A binder that settles on the open face of a beta sheet has a chemical puzzle to solve: it must cover greasy and aromatic side chains while accommodating the charged groups scattered among them. The target here, small ribosomal subunit protein bS6 from Thermodesulfobacteriota, offered such a surface, bordered by a loop and a helix. Every structure below was computed, and every verdict on binding was drawn from those models, with nothing measured.

The target sequence: MRRYETIYILRPTMSENEITAVIENTNTILGTEGGQMISLDKWGVRTLAYEIKKETLGYYVYCDYACDPDNVIEMERRFRIDDSVMKYMTVKLEESIDEEGIVSARGEYEAAAIAAAKRAAEASDQEEDLDEDDTLDDDDVEND

The starting nanobody: EVQLVESGGGLVQAGGSLRLSCVASGITPGIIYMAWYRQPPGNERDWVATIKDGYISYADSVKGRFTVSRDNAKNTLYLQMNSLEPEDTATYYCWDYGGMIWGQGTLVTVSS

Predicted starting complex, target first:
Amino acid sequence: MRRYETIYILRPTMSENEITAVIENTNTILGTEGGQMISLDKWGVRTLAYEIKKETLGYYVYCDYACDPDNVIEMERRFRIDDSVMKYMTVKLEESIDEEGIVSARGEYEAAAIAAAKRAAEASDQEEDLDEDDTLDDDDVEND
Amino acid sequence: EVQLVESGGGLVQAGGSLRLSCVASGITPGIIYMAWYRQPPGNERDWVATIKDGYISYADSVKGRFTVSRDNAKNTLYLQMNSLEPEDTATYYCWDYGGMIWGQGTLVTVSS
């Protein structure tokens, strides 16, 4: 399987239920024939760098996944005909990834989430050093 | 108008180092996540590294040799490249996920 990342932008006026439906359908397509999600991140409504289909805002979805190239072709076909998808882009991250690689990539996302939670917890403490250090990311967490 | 401008490329001997910069100009309200890609002569554009809110990931071929950083006050993405090999010869591109735009690229040539 190849590793890809896709970012897609949905219309900003969609309800939470409508957004969830598009995400779940997309994940189903990508999961075909043993495809696996590595990370999915809903970035939410953001101001666009330029107007798209008369909109200045968009709901961003990011996903990192491993699948057969045919799954990407079908997902992008669906995006092209779905009026709720304003723009999308897929980029290949790795030509080949196995199950060990997928587990490792998921672990990197988990380590990043732990580091972010530690920074949030430290920021709630009354220690003065937290105000000066905007770069607490990779030094706070040991990977397995 | 949003633009990405890479700089810092050049000719370097194998084992050497270079630091690339990517400066974002114009209005970039959706620039949260950025990446470096490279295109070797006659080949497809390959992923090098991505930086997303506190998360940095690297392609296996550059792990341990390349380091990404970002200066948010200057809207600048950096790529520190150490222990360069001839296989690192490519045009290096900056990518902005929010705007889905590429920079113009900066050429790096690593000689043996």
């Amino acid at each position: 399987m190849r590793r890809y990342e896709t970012i897609y932008i949905l219309r900003p006026t969609m309800s939470e239920n409508e957004i969830t439906a598009v995400i779940e359908n997309t994940n189903t397509i990508l999961g075909t024939e043993g495809g696996q999600m590595i990370s999915l991140d809903k970035w939410g409504v953001r101001t666009l760098a330029y107007e798209i289909k008369k909109e200045t805002l968009g709901y961003y979805v990011y996903c990192d996944y491993a699948c057969d190239p045919d799954n990407v072709i079908e997902m992008e076909r669906r995006f092209r005909i779905d009026d709720s998808v304003m723009k999308y882009m897929t980029v290949k991250l790795e030509e080949s990834i196995d199950e060990e690689g997928i587990v490792s990539a998921r672990g990197e996302y988990e380590a990043a989430a732990i580091a972010a939670a530690k920074r949030a917890a430290e920021a709630s403490d009354q220690e003065e050093d937290l105000d000066e250090d905007d770069t607490l990311d990779d030094d706070d967490v040991e990977n397995d | 108008e949003v633009q990405l401008v890479e700089s810092g490329g050049g000719l370097v001997q194998a084992g050497g180092s270079l630091r690339l910069s990517c400066v974002a100009s114009g209005i970039t309200p959706g620039i949260i996540y950025m990446a470096w890609y490279r295109q070797p002569p006659g080949n497809e554009r390959d992923w090098v590294a991505t930086i997303k809110d506190g998360y940095i990931s690297y392609a296996d071929s550059v792990k341990g040799r390349f380091t990404v950083s970002r200066d948010n006050a200057k809207n600048t993405l950096y790529l520190q490249m150490n222990s360069l090999e001839p296989e690192d010869t490519a045009t290096y591109y900056c990518w902005d996920y929010g705007g889905m735009i590429w920079g113009q690229g900066t050429l790096v040539t690593v000689s043996s």

Numbering runs sequentially along each chain, with no antibody scheme. In the starting model, the binder's CDR3 lay across the target's strands and neighboring loop, CDR1 met the target's Trp43, and CDR2 reached toward the helix. A script chose the replacements, making each mutant from the running best, which at first was this starting design.

The first mutant modified the binder through G54N and Y97E, and its predicted affinity held about steady. The binder's Tyr97 had hydrogen-bonded to the target's Glu5 and rested against Trp43 and Tyr62. Glu97 leaned on the target's Ile7 instead and brought a like charge near Glu5, while Asn54 only grazed the helix. A new contact between the binder's Met100 and the target's Met89 may have offset some of the cost. Neither replacement was kept.

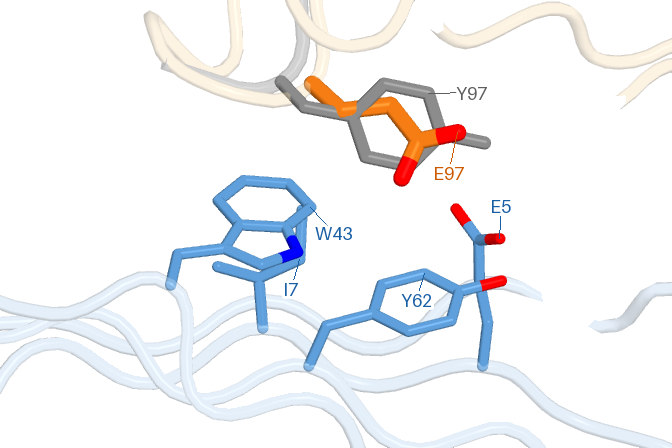
Y97E is shown with the old side chain in gray, the new one in orange, and the target's Glu5, Ile7, Trp43 and Tyr62 in blue. Dashes in these pictures mark polar contacts in a single prediction; some don't hold up in repeat predictions, and the text doesn't count them.

For the mutant carrying Y33F and G54A, predicted binding deteriorated. Phe33 in CDR1 preserved the tyrosine's contact with the target's Trp43 and added Tyr62, while Ala54 in CDR2 settled against the target's Ala116. The binder also shifted on the site. These added contacts did not explain the decline, and the starting design stayed in place.

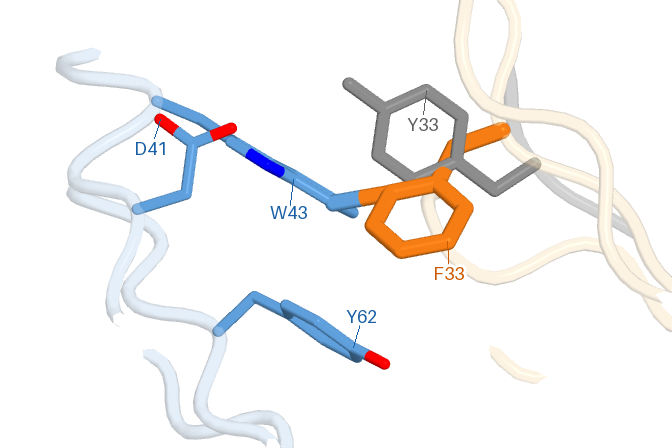
Y33F is shown beside the target's Asp41, Trp43 and Tyr62.

Y33I and K52R together made modelled binding little different, and were not carried forward. Ile33 still lay against the target's Trp43. In CDR2, Arg52 reproduced the lysine's hydrogen bonds to the target's Tyr62 and Tyr109, so one long, flexible, positive side chain seemed able to stand in for another.

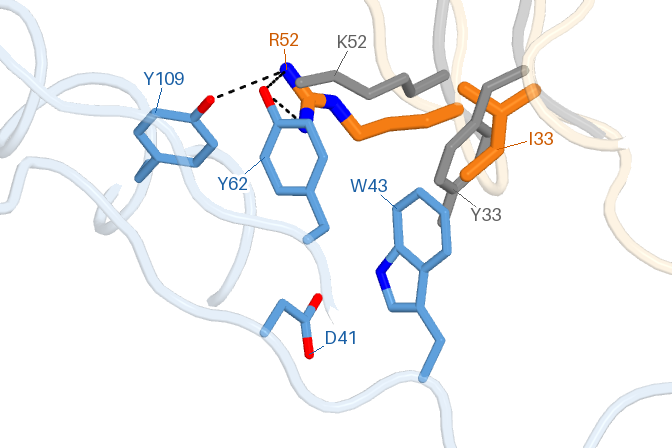
K52R and Y33I appear with the target's Asp41, Trp43, Tyr62 and Tyr109.

When it came to K52F, predicted binding got far worse. The model could no longer place the binder reliably, leaving no new contacts to read. Phenylalanine could not make the lysine's hydrogen bonds to the two target tyrosines, and its rigid ring may have fitted poorly where a slender chain had been.

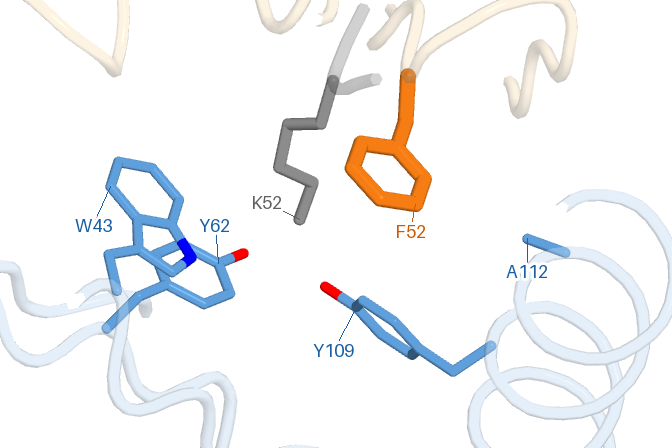
K52F is drawn among the target's Trp43, Tyr62, Tyr109 and Ala112.

With G98N and I101D, both in CDR3, the binder was predicted to hold the target less tightly. Asn98 retained the glycine's backbone hydrogen bond to the target's Tyr60 and added bonds to that residue and the backbone of Thr47. Asp101, like the isoleucine before it, only brushed the target's Tyr50. The binder moved, and the new polar groups may not have repaid the cost of shedding water.

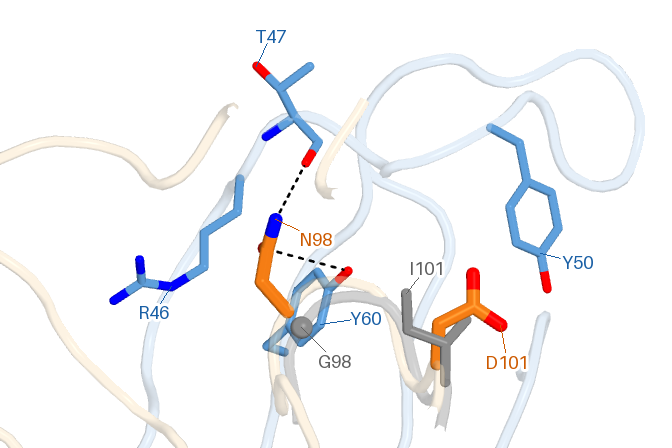
G98N and I101D are shown near the target's Arg46, Thr47, Tyr50 and Tyr60.

The Y33H and K52M replacements boosted computed affinity, and this mutant became the running best. His33 took over the contact with the target's Trp43. Met52 gave up the lysine's hydrogen bonds but stayed against the target's Tyr62, and the binder's Ser57 gained a hydrogen bond to Glu108 on the target's helix. Methionine may have offered lysine's flexibility without a charge to bury, although its contribution could not be separated from the histidine's.

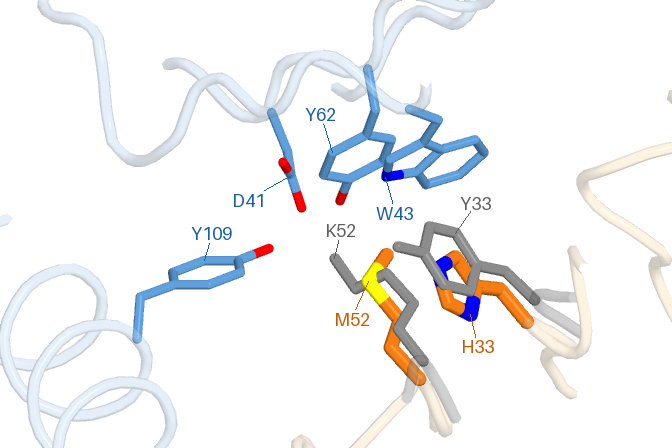
K52M and Y33H appear beside the target's Asp41, Trp43, Tyr62 and Tyr109.

The binder was next altered through G30S and Y97F, and its predicted affinity fell sharply. In the running best, the backbone of Gly30 had hydrogen-bonded to the target's Arg46, and Tyr97 to the target's Glu5. No dependable arrangement emerged for the mutant. Since the Glu5 bond had been lost with little consequence in the Y97E mutant, the missing hydroxyl alone was an incomplete explanation, and restricting the CDR1 backbone may have mattered.

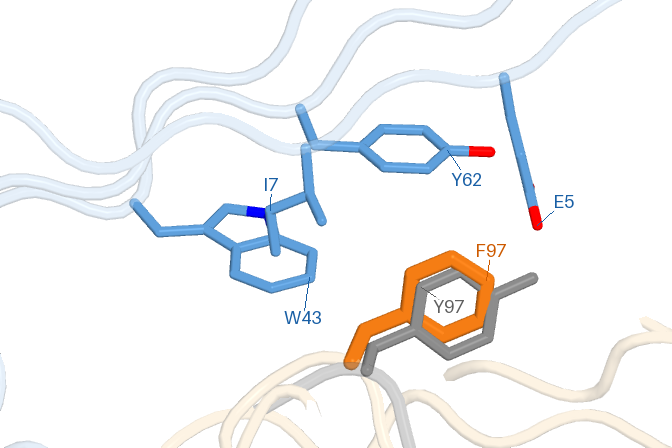
Y97F is drawn with the target's Glu5, Ile7, Trp43 and Tyr62.

For the H33M mutant, modelled binding deteriorated severely, and the binder's position became uncertain. Histidine had presented a compact ring to the target's Trp43. Tyrosine and isoleucine had also served there in earlier backgrounds, so methionine may simply have been too floppy to support this part of the interface.

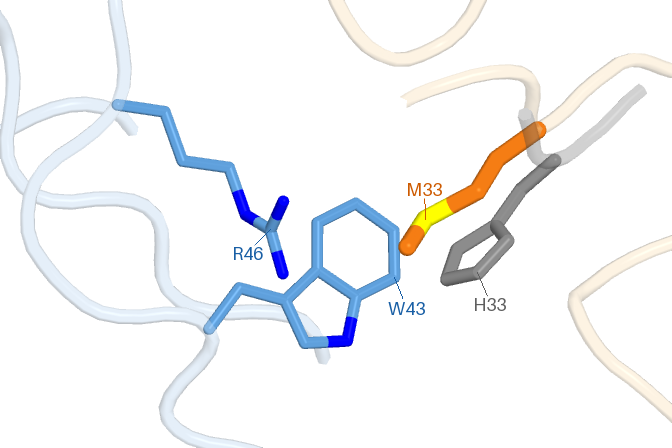
H33M is shown near the target's Trp43 and Arg46.

M52I and Y58R, both in CDR2, made predicted binding much weaker. Ile52 still touched the target's Tyr62, while Arg58 found no lasting partner in place of the tyrosine's faint contact with the target's Asp144. The binder shifted, and its Ser57 lost the bond to the target's Glu108. Branching close to the backbone at position 52 could have disturbed the loop, but so could the new charge at 58.

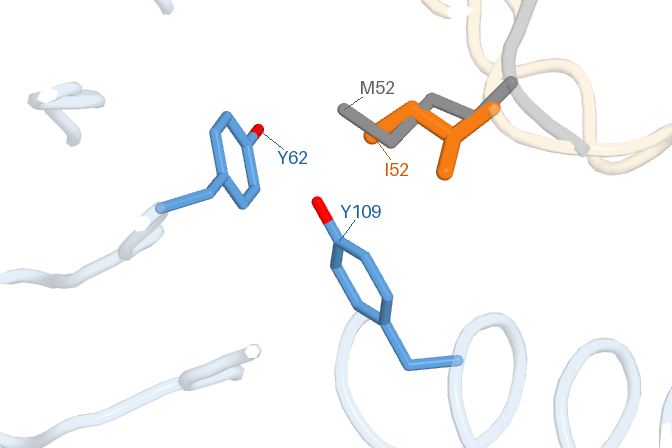
M52I appears with the target's Tyr62 and Tyr109.

As for G30R and H33A, computed binding got far worse, with no trustworthy placement of the binder. Alanine was probably too short to replace the histidine against the target's Trp43. Arginine, meanwhile, introduced bulk and positive charge where the glycine backbone had met the target's Arg46. Either change to CDR1 might have been enough.

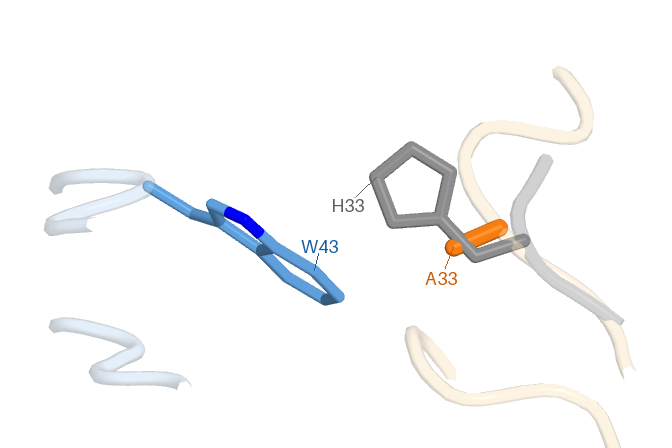
H33A is shown beside the target's Trp43.

With G54A alone, the binder was predicted to grip the target more tightly, and the replacement joined His33 and Met52 in the running best. Glycine had only skimmed the target's Ala112 and Arg119, whereas the added methyl group nestled against Ala112, plausibly filling a small gap beside the helix. The earlier setback with this same replacement may therefore have reflected its partner, Y33F, or the different background.

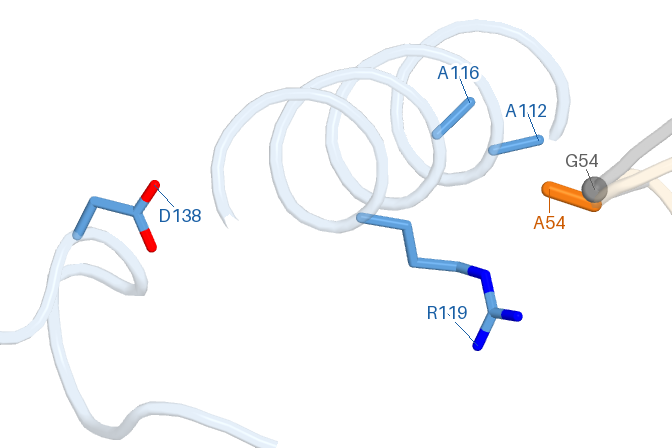
G54A is drawn with the target's Ala112, Ala116, Arg119 and Asp138.

The I31S and M52W replacements badly compromised predicted affinity. Ile31 in CDR1 had covered the target's Trp43, Arg46 and Tyr60, and the small, polar serine kept hold of none of them. Trp52 reached the target's Trp43 as well as Tyr62, but the binder's Gly99 lost its backbone bond to the target's Tyr50. Uncovering one patch and crowding another were both plausible causes.

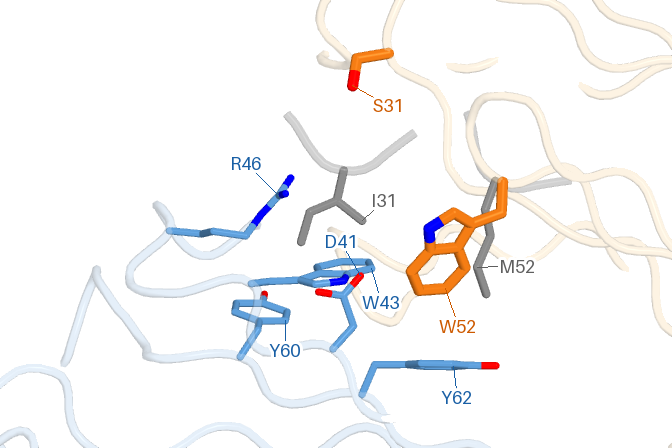
M52W and I31S appear among the target's Trp43, Arg46, Tyr60 and Tyr62.

Another mutant changed the binder through I31D and Y55R, and its modelled affinity fell. Asp31 exchanged the isoleucine's broad packing for a salt bridge with the target's Arg46. Arg55 stayed against Tyr109 and Ala112 on the target's helix but lost the tyrosine's contact with Glu108, and the binder's Ser57 let go of that glutamate too. The new charge pair apparently did not make up for these losses.

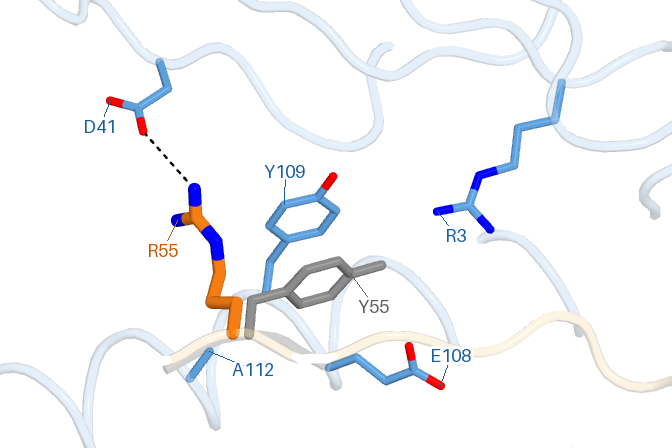
Y55R is shown near the target's Glu108, Tyr109 and Ala112.

For the mutant with Y55H and S57F, predicted binding declined. His55 hydrogen-bonded to the target's Arg119 and the backbone of Ala112, leaving behind Glu108 and Tyr109. Phe57 covered those two target residues but could not make the serine's hydrogen bond to Glu108. The helix seemed better suited by the previous pairing of a large ring and a small hydrogen bond donor.

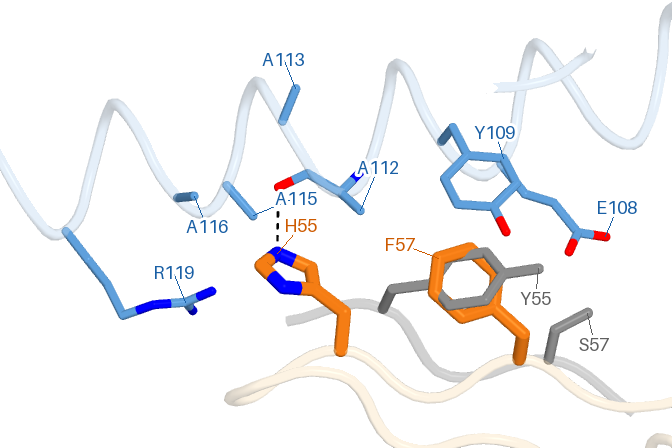
Y55H and S57F are drawn with the target's Glu108, Tyr109, Ala112 and Arg119.

Y97L and G98F made computed binding stronger, and both entered the running best. Leu97 maintained the packing against the target's Ile7, Trp43 and Tyr62, while the binder's Trp95 took over hydrogen bonding to the target's Glu5. Phe98 kept the backbone bond to the target's Tyr60 and spread its ring over Trp43, Arg46 and Tyr60, a patch that the binder's Ile31 now vacated. The binder's Met52 also reached the target's Tyr109. A flat ring probably suited these aromatic and arginine side chains, though neither replacement was tested alone.

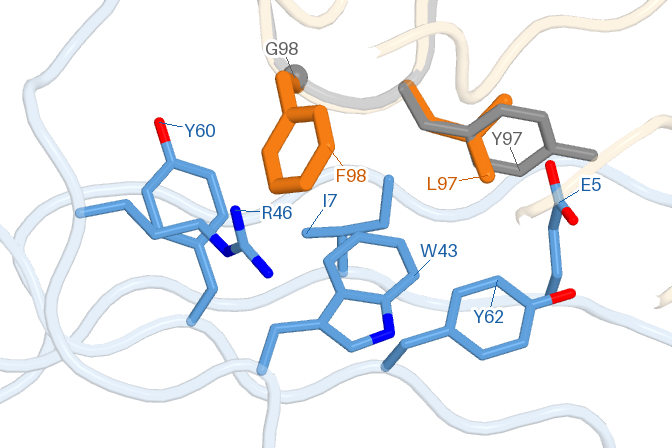
Y97L and G98F appear with the target's Glu5, Ile7, Trp43, Arg46, Tyr60 and Tyr62.

When it came to Y55L and G99P, predicted binding got much worse. Leu55 held on to the target's Glu108 and Tyr109 but fell short of Ala112, and Pro99 preserved the backbone bond to the target's Tyr50. Elsewhere, the binder's Met52 left the target's Trp43 and Tyr62, the binder's Ile31 regained some packing, and the bond to the target's Glu5 passed from Trp95 to His33. A smaller side chain in CDR2 or a stiffer CDR3 could have driven this rearrangement.

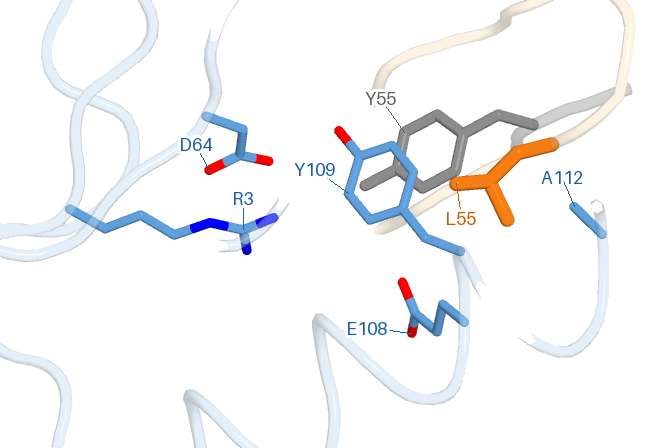
Y55L is shown beside the target's Glu108, Tyr109 and Ala112.

With P29D, the binder was expected to bind far less tightly. Pro29 in CDR1 had made no consistent contact, and the aspartate formed a salt bridge with the target's Arg46. Yet the binder's Val2, Ala54 and Ser57 lost their respective contacts with the target's Ala49, Ala112 and Glu108. The proline may have been shaping the loop, or the new attraction may have drawn the binder away from its other partners.

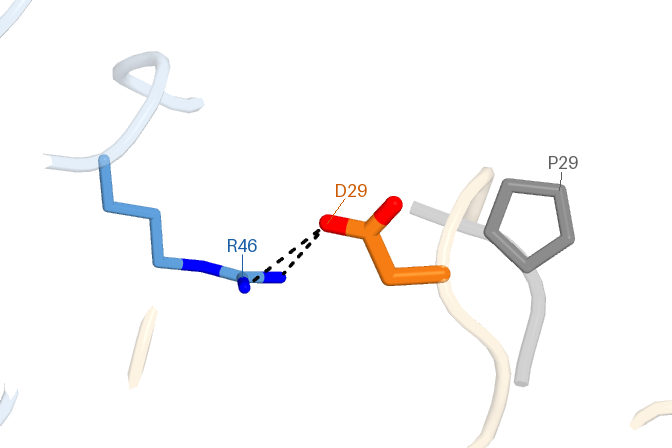
P29D is drawn with the target's Arg46.

The D53G and G99A replacements left predicted affinity about where it was, and were not adopted. Neither aspartate nor glycine at position 53 engaged the target steadily. Ala99 made the same bond to the target's Tyr50 as glycine had, and because that bond came from the backbone, an extra methyl group presumably mattered little.

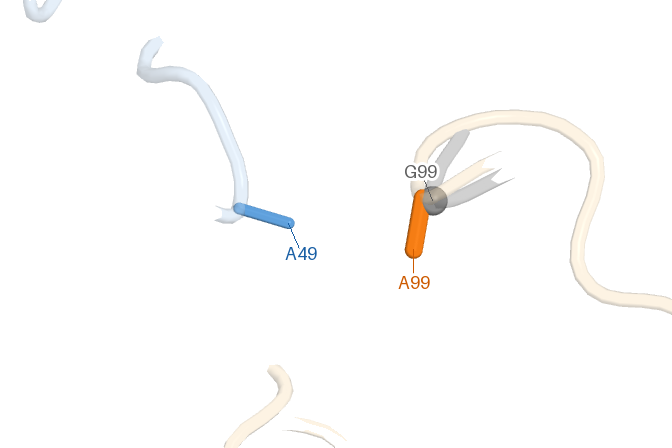
G99A appears near the target's Ala49.

The best design overall carried Y33H, K52M, G54A, Y97L and G98F. It was predicted to bind far better than the starting nanobody, and its interface was modelled with confidence.

The final sequence: EVQLVESGGGLVQAGGSLRLSCVASGITPGIIHMAWYRQPPGNERDWVATIMDAYISYADSVKGRFTVSRDNAKNTLYLQMNSLEPEDTATYYCWDLFGMIWGQGTLVTVSS

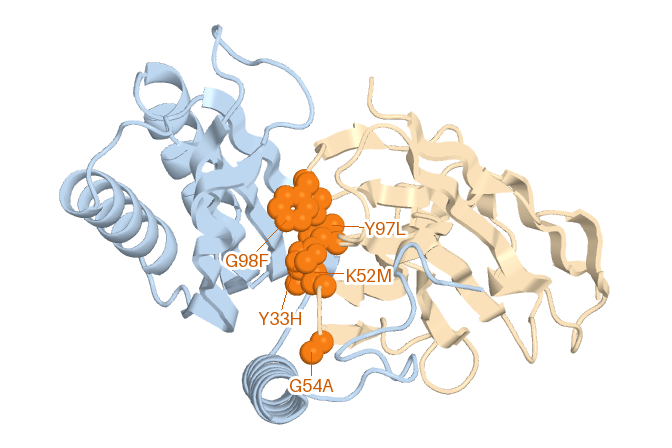
The whole final complex is shown with the target in pale blue, the binder in pale orange, and the side chains that differ from the start as orange spheres.

Above all, the predictions favored close, largely nonpolar cover for the target's Trp43, Tyr60 and Tyr62. On the binder, that meant leucine at 97 paired with phenylalanine at 98, a compact histidine at 33, and a long, flexible side chain at 52, with methionine in the best combination. Along the target's helix, they favored a small alanine at binder position 54, a tyrosine at 55 and a hydrogen-bonding serine at 57. The binder's Trp95 supplied a partner for the target's Glu5, its Met100 covered the patch around the target's Ile7, Ile9 and Met89, and its backbone at 98 and 99 bonded to the target's Tyr60 and Tyr50. Trp95 and Met100 were never varied, so their importance rested on contacts alone.

The predictions disfavored rings or early branching at binder position 52, methionine at 33, and the mutants that disturbed CDR1 at 29 to 31, although many of those changes came in pairs. They also argued against pursuing extra hydrogen bonds, or a salt bridge to the target's Arg46, at the expense of existing contacts. In the best design, that arginine was met by an aromatic ring, with the binder's hold on the helix intact.